Engineer: The binder, an antibody Fv, covers two helices of a bacterial nucleoside 2-deoxyribosyltransferase, along with neighbouring loops and the N-terminus. Numbering runs sequentially along each chain.

Target: MAKNKVIYLSGPIMDEHLGEARAWREKAKELLRGEFKLLDPMRRKFEDHQVDSSNEIVEFDLQDIRDADIILVNYNKPSIGTSMEVFYAAHNLGKFVVAFSPFEFKDCSPWMVRYCTKILPSLESSCSYIINHFSSDIDRYE

Starting design: VH: EVQLVESGGGLVQPGGSLRLSCAASGFTSDRYSDHWVRQAPGKGLEWVARIMPLLSLIRYADSVKGRFTISADTSKNTAYLQMNSLRAEDTAVYYCSRSELSLGAAFAVWGQGTLVTVSS VL: DIQMTQSPSSLSASVGDRVTITCRASQDDDDNVAWYQQKPGKAPKLLIYSADKLLSGVPSRFSGSRSGTDFTLTISSLQPEDFATYYCQQFYGGRITFGQGTKVEIK

Analyst: One helix presents K27, E30 and L31, followed by a loop carrying R33, G34 and E35. The other presents E124, C127, S128 and I131. Every structure and binding effect here is computed, not measured.

Engineer: VH S56 has no steady contact, while VH R59, also in CDR-H2, forms a salt bridge with target E35, hydrogen-bonds to S135 and lies against I138. If I introduce VH S56H/R59I, does predicted binding go down?

Analyst: Yes, it drops sharply, and the model cannot place the binder with confidence. Isoleucine can make neither of arginine's polar contacts, a plausible cause, though S56H may contribute.

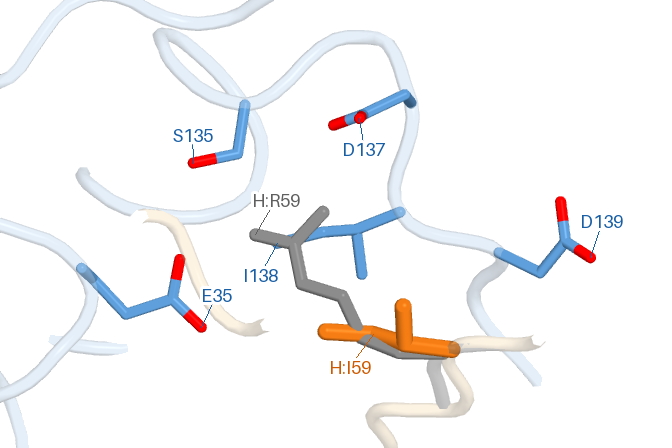
VH R59I near target E35, S135 and I138, with the old side chain gray, the new one orange and target residues blue. In every panel, a dashed line is a polar contact in that particular model; the discussion ignores those that don't recur across predictions.

Engineer: VH L57 rests on target I131 and I138. Classify the predicted effect of VH L57E/R59V against the starting design.

Analyst: Greatly decreased, with no reliable pose. Valine cannot pair with E35, and glutamate would bring charge to a hydrophobic patch. Either could be responsible.

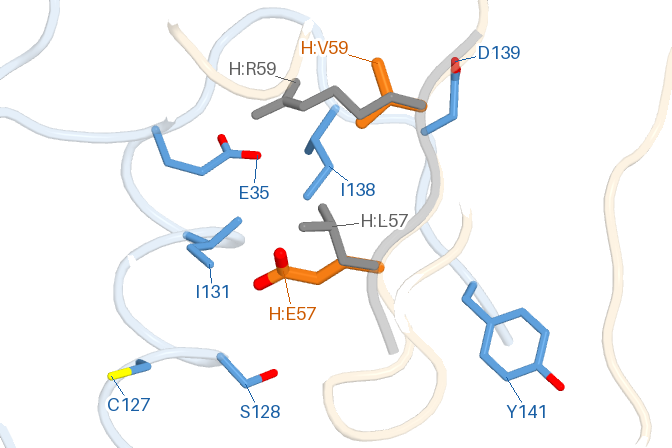
VH L57E/R59V overlaid on the earlier pose, near target E35, I131 and I138.

Engineer: Next to L57, VH I58 only grazes target I138, D139 and Y141. Is predicted binding lost with VH L57V/I58H?

Analyst: No, it's gained, and this variant becomes the running best. V57 keeps the I131 contact without I138, and H58 settles against D139. A smaller hydrophobic residue seems sufficient at 57, and histidine may suit an acidic neighbour, but their contributions can't be separated.

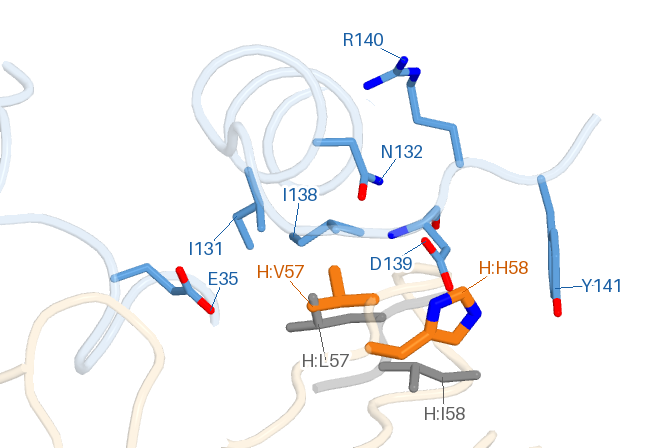
VH L57V/I58H near target I131, I138 and D139.

Engineer: VH H58 now contacts target D139, and VL S50 in CDR-L2 brushes R33. Characterise the predicted outcome of VH H58D with VL S50G.

Analyst: Essentially unchanged binding, so the running best stays. D58 just reaches target R140, G50 has no steady contact, and VH R59 now sits near the like-charged R140. Neither original contact appears essential.

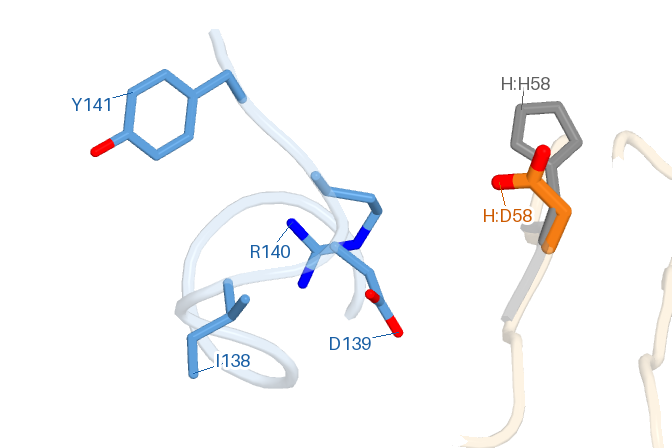
VH H58D near target D139 and R140.

Engineer: VH R59 still holds target E35 and S135. VL Y92 in CDR-L3 lies against K3 and N4 and hydrogen-bonds to the N4 backbone. If I introduce VH R59F with VL Y92H, does predicted binding go down?

Analyst: Yes, steeply, and no trustworthy pose emerges. An aromatic ring cannot replace the salt bridge, so I suspect the loss of R59 again, although Y92H is not tested alone.

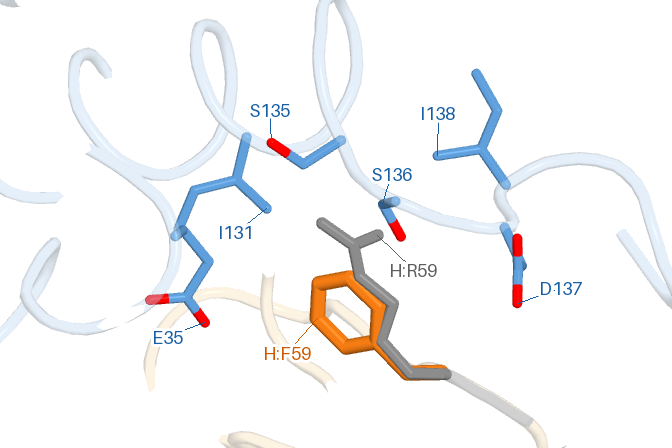
VH R59F near target E35 and S135.

Engineer: VH R31 in CDR-H1 forms a salt bridge with target E30 but also lies against the like-charged K27. Classify the predicted effect of VH R31V with VL Y92E, which replaces the tyrosine on K3 and N4.

Analyst: Decreased, so neither edit is kept. V31 only skims K27 and L31, and VH L101 loses its L31 contact. E92 still touches and hydrogen-bonds to N4, but leaves K3. Valine may be too short to make up for the lost arginine contacts, though the glutamate could also cost something.

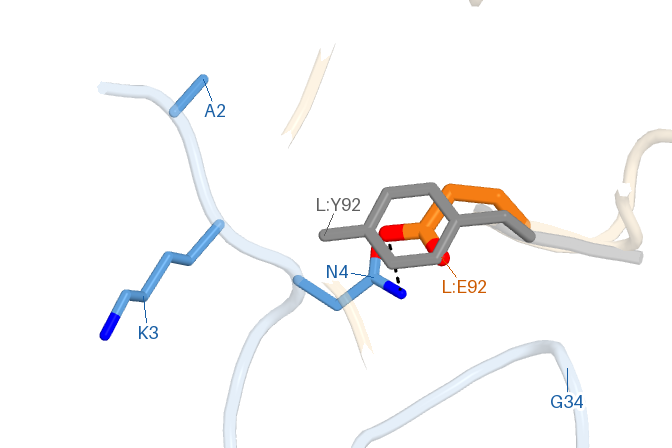
VL Y92E near target K3 and N4.

Engineer: VH L55 in CDR-H2 nestles among target L31, E124, C127 and S128, with a backbone hydrogen bond to S128. VL D30 has no steady contact. Is predicted binding lost with VH L55H and VL D30W?

Analyst: Yes, it declines severely, and the binder's placement becomes uncertain. Leucine spans both helices, and a polar ring probably fits there poorly. The bulky tryptophan could interfere too.

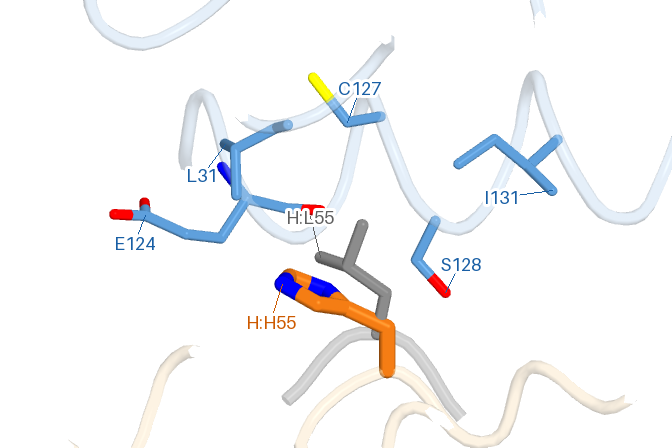
VH L55H overlaid on the earlier pose, among target L31, E124, C127 and S128.

Engineer: VL G93 uses its backbone to hydrogen-bond with target N4 and G34, and VH H58 still meets D139. Characterise the predicted outcome of VH H58I with VL G93N.

Analyst: Binding is about the same, and the running best stands. N93 keeps both bonds and adds one to the backbone of target A2, while I58 grazes R140. Salt bridges form from VH K65 to D139 and from VL D31 to R33, but VH R59 loses its S135 bond. Gains and losses may cancel.

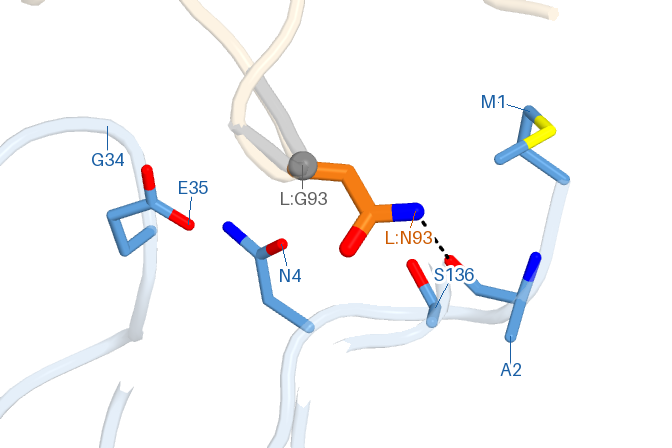
VL G93N near target A2, N4 and G34.

Engineer: Take VH L55, between the helices, and VL Y92, on target K3 and N4. If I introduce VH L55F with VL Y92N, does predicted binding go down?

Analyst: Yes, it falls a long way, leaving no dependable pose. Phenylalanine is hydrophobic, so if position 55 is the cause, size and shape probably matter as well as polarity. This pair alone can't tell us.

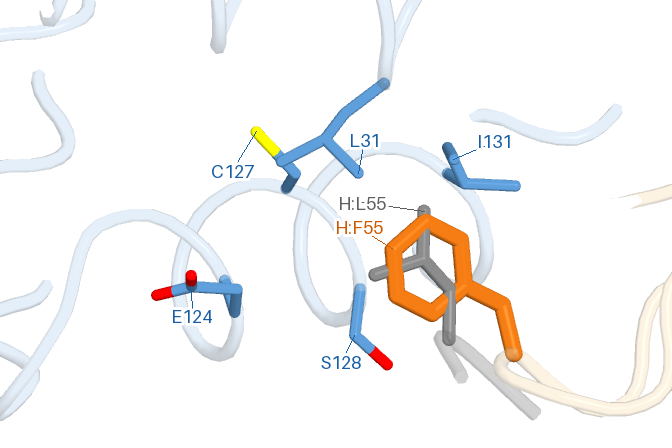
VH L55F among target L31, E124, C127 and S128.

Engineer: VL D28 in CDR-L1 has no steady contact. Classify the predicted effect of VL D28L/Y92N, again replacing the tyrosine on K3 and N4.

Analyst: Roughly unchanged, so it isn't carried forward. L28 finds no stable partner, N92 hydrogen-bonds to target N4, and VH K65 gains contact with I138 and a salt bridge to D139. The tyrosine ring seems dispensable, which points to L55F as the previous variant's problem.

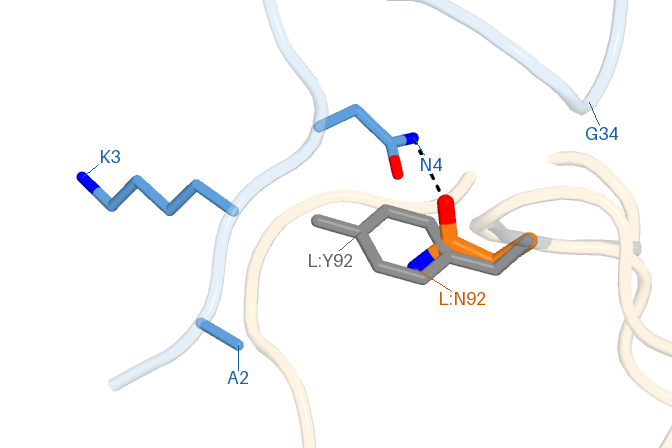
VL Y92N near target K3 and N4.

Engineer: VH G104 in CDR-H3 brushes target R33, and VL G93 bonds to N4 and G34. Is predicted binding lost with VH G104H and VL G93D?

Analyst: Yes, it declines heavily, with no well-defined complex. Position 93 accepted similarly sized asparagine, so the trouble may be aspartate's charge near target E35, or histidine crowding R33.

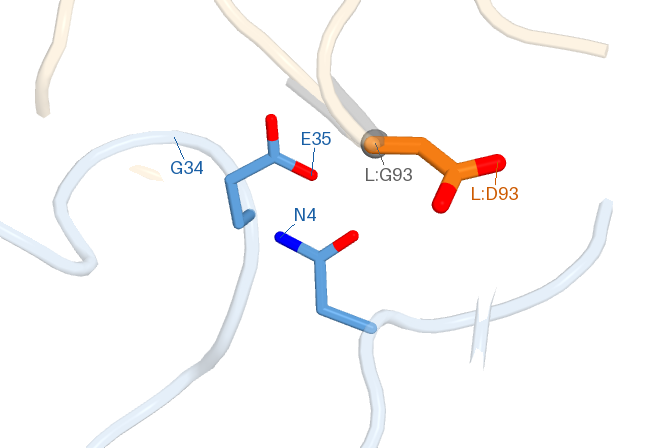
VL G93D overlaid on the earlier pose, near target N4, G34 and E35.

Engineer: VH L101 in CDR-H3 leans on target E30 and L31. Characterise the predicted outcome of VH L101G with VL G93N, at the glycine bonded to N4 and G34.

Analyst: Improved binding, making this the running best. G101 hydrogen-bonds through its backbone to target R33, VH R31 and M52 now contact L31, and N93 keeps both backbone bonds. Removing leucine may let the loop and its neighbours settle closer. G93N brought no net gain alongside H58I, which suggests a role for L101G without isolating it.

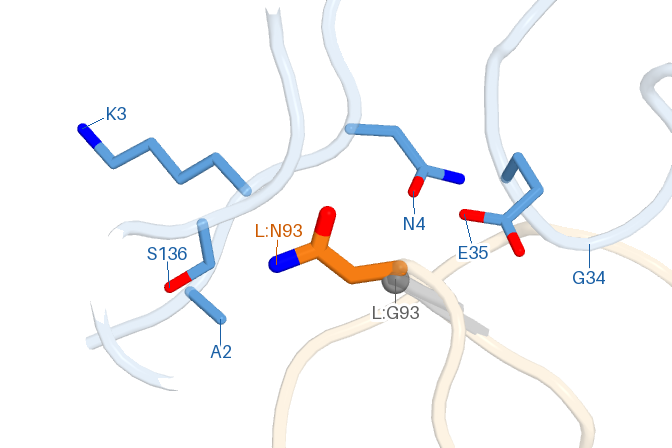
VL G93N near target N4, G34 and E35.

Engineer: VH R31 now touches target K27 and L31 and still pairs with E30, while VL Y92 remains on K3 and N4. If I introduce VH R31I with VL Y92N, does predicted binding go down?

Analyst: No, it goes up, and both edits join the running best. I31 lies against K27, E30 and L31, and N92 hydrogen-bonds to N4, though VL N32 loses its hydrogen bond to R33. Isoleucine removes a positive charge beside K27 and reaches further than valine, perhaps enough to outweigh the lost salt bridge. The valine variant had a different background and partner edit, so that comparison is tentative.

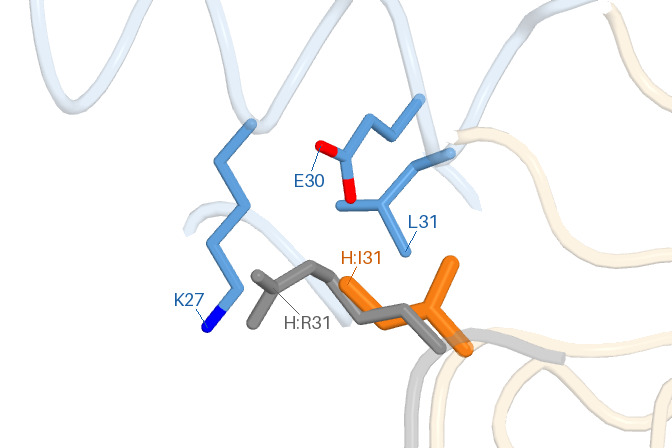
VH R31I near target K27, E30 and L31.

Engineer: VL F91 in CDR-L3 rests on target G34, and VH R59 retains E35 and S135. Classify the predicted effect of VH R59L with VL F91I.

Analyst: Greatly decreased, and the binder shifts. L59 merely touches S135, I91 still meets G34, and VL Q27 picks up K3. VL N93 and G94 lose their backbone bonds to G34, and VH A105 leaves R33. Losing the E35 salt bridge may unseat this whole loop, though F91I could share the blame.

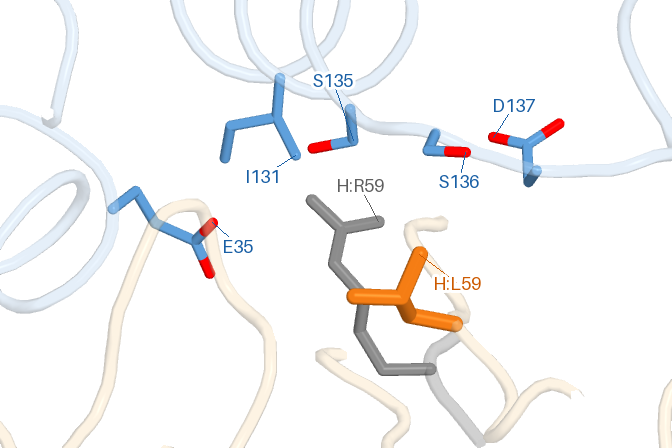
VH R59L near target E35 and S135.

Engineer: Which design is best overall?

Analyst: The one carrying VH R31I/L57V/I58H/L101G and VL Y92N/G93N. Its predicted binding is far better than the start's, and its interface is modelled with confidence.

Final design: VH: EVQLVESGGGLVQPGGSLRLSCAASGFTSDIYSDHWVRQAPGKGLEWVARIMPLLSVHRYADSVKGRFTISADTSKNTAYLQMNSLRAEDTAVYYCSRSEGSLGAAFAVWGQGTLVTVSS VL: DIQMTQSPSSLSASVGDRVTITCRASQDDDDNVAWYQQKPGKAPKLLIYSADKLLSGVPSRFSGSRSGTDFTLTISSLQPEDFATYYCQQFNNGRITFGQGTKVEIK

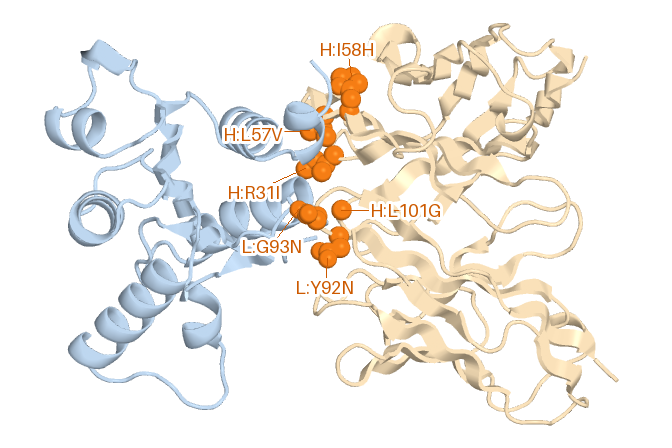
The whole final complex, with the target pale blue, the binder pale orange and side chains that differ from the start as orange spheres.

Engineer: What does this target want from a binder?

Analyst: The predictions favor arginines at VH 50 and 59 paired with target E35, leucine at VH 55 between the helices, and a modest hydrophobic residue at VH 57 on I131. They favor isoleucine at VH 31 against K27, E30 and L31, with glycine at VH 101 bonding to R33. In CDR-L3, they favor preserving the backbone bonds from VL 93 and 94 to G34, with asparagines at 92 and 93 beside N4. VH 58 appears tolerant.

They argue against hydrophobic replacements for VH R59 and rings at VH 55, since every such variant fares far worse. With less certainty, because each appears only once and with another edit, they also disfavor acids at VH 57 or VL 93 and bulk at VH 104.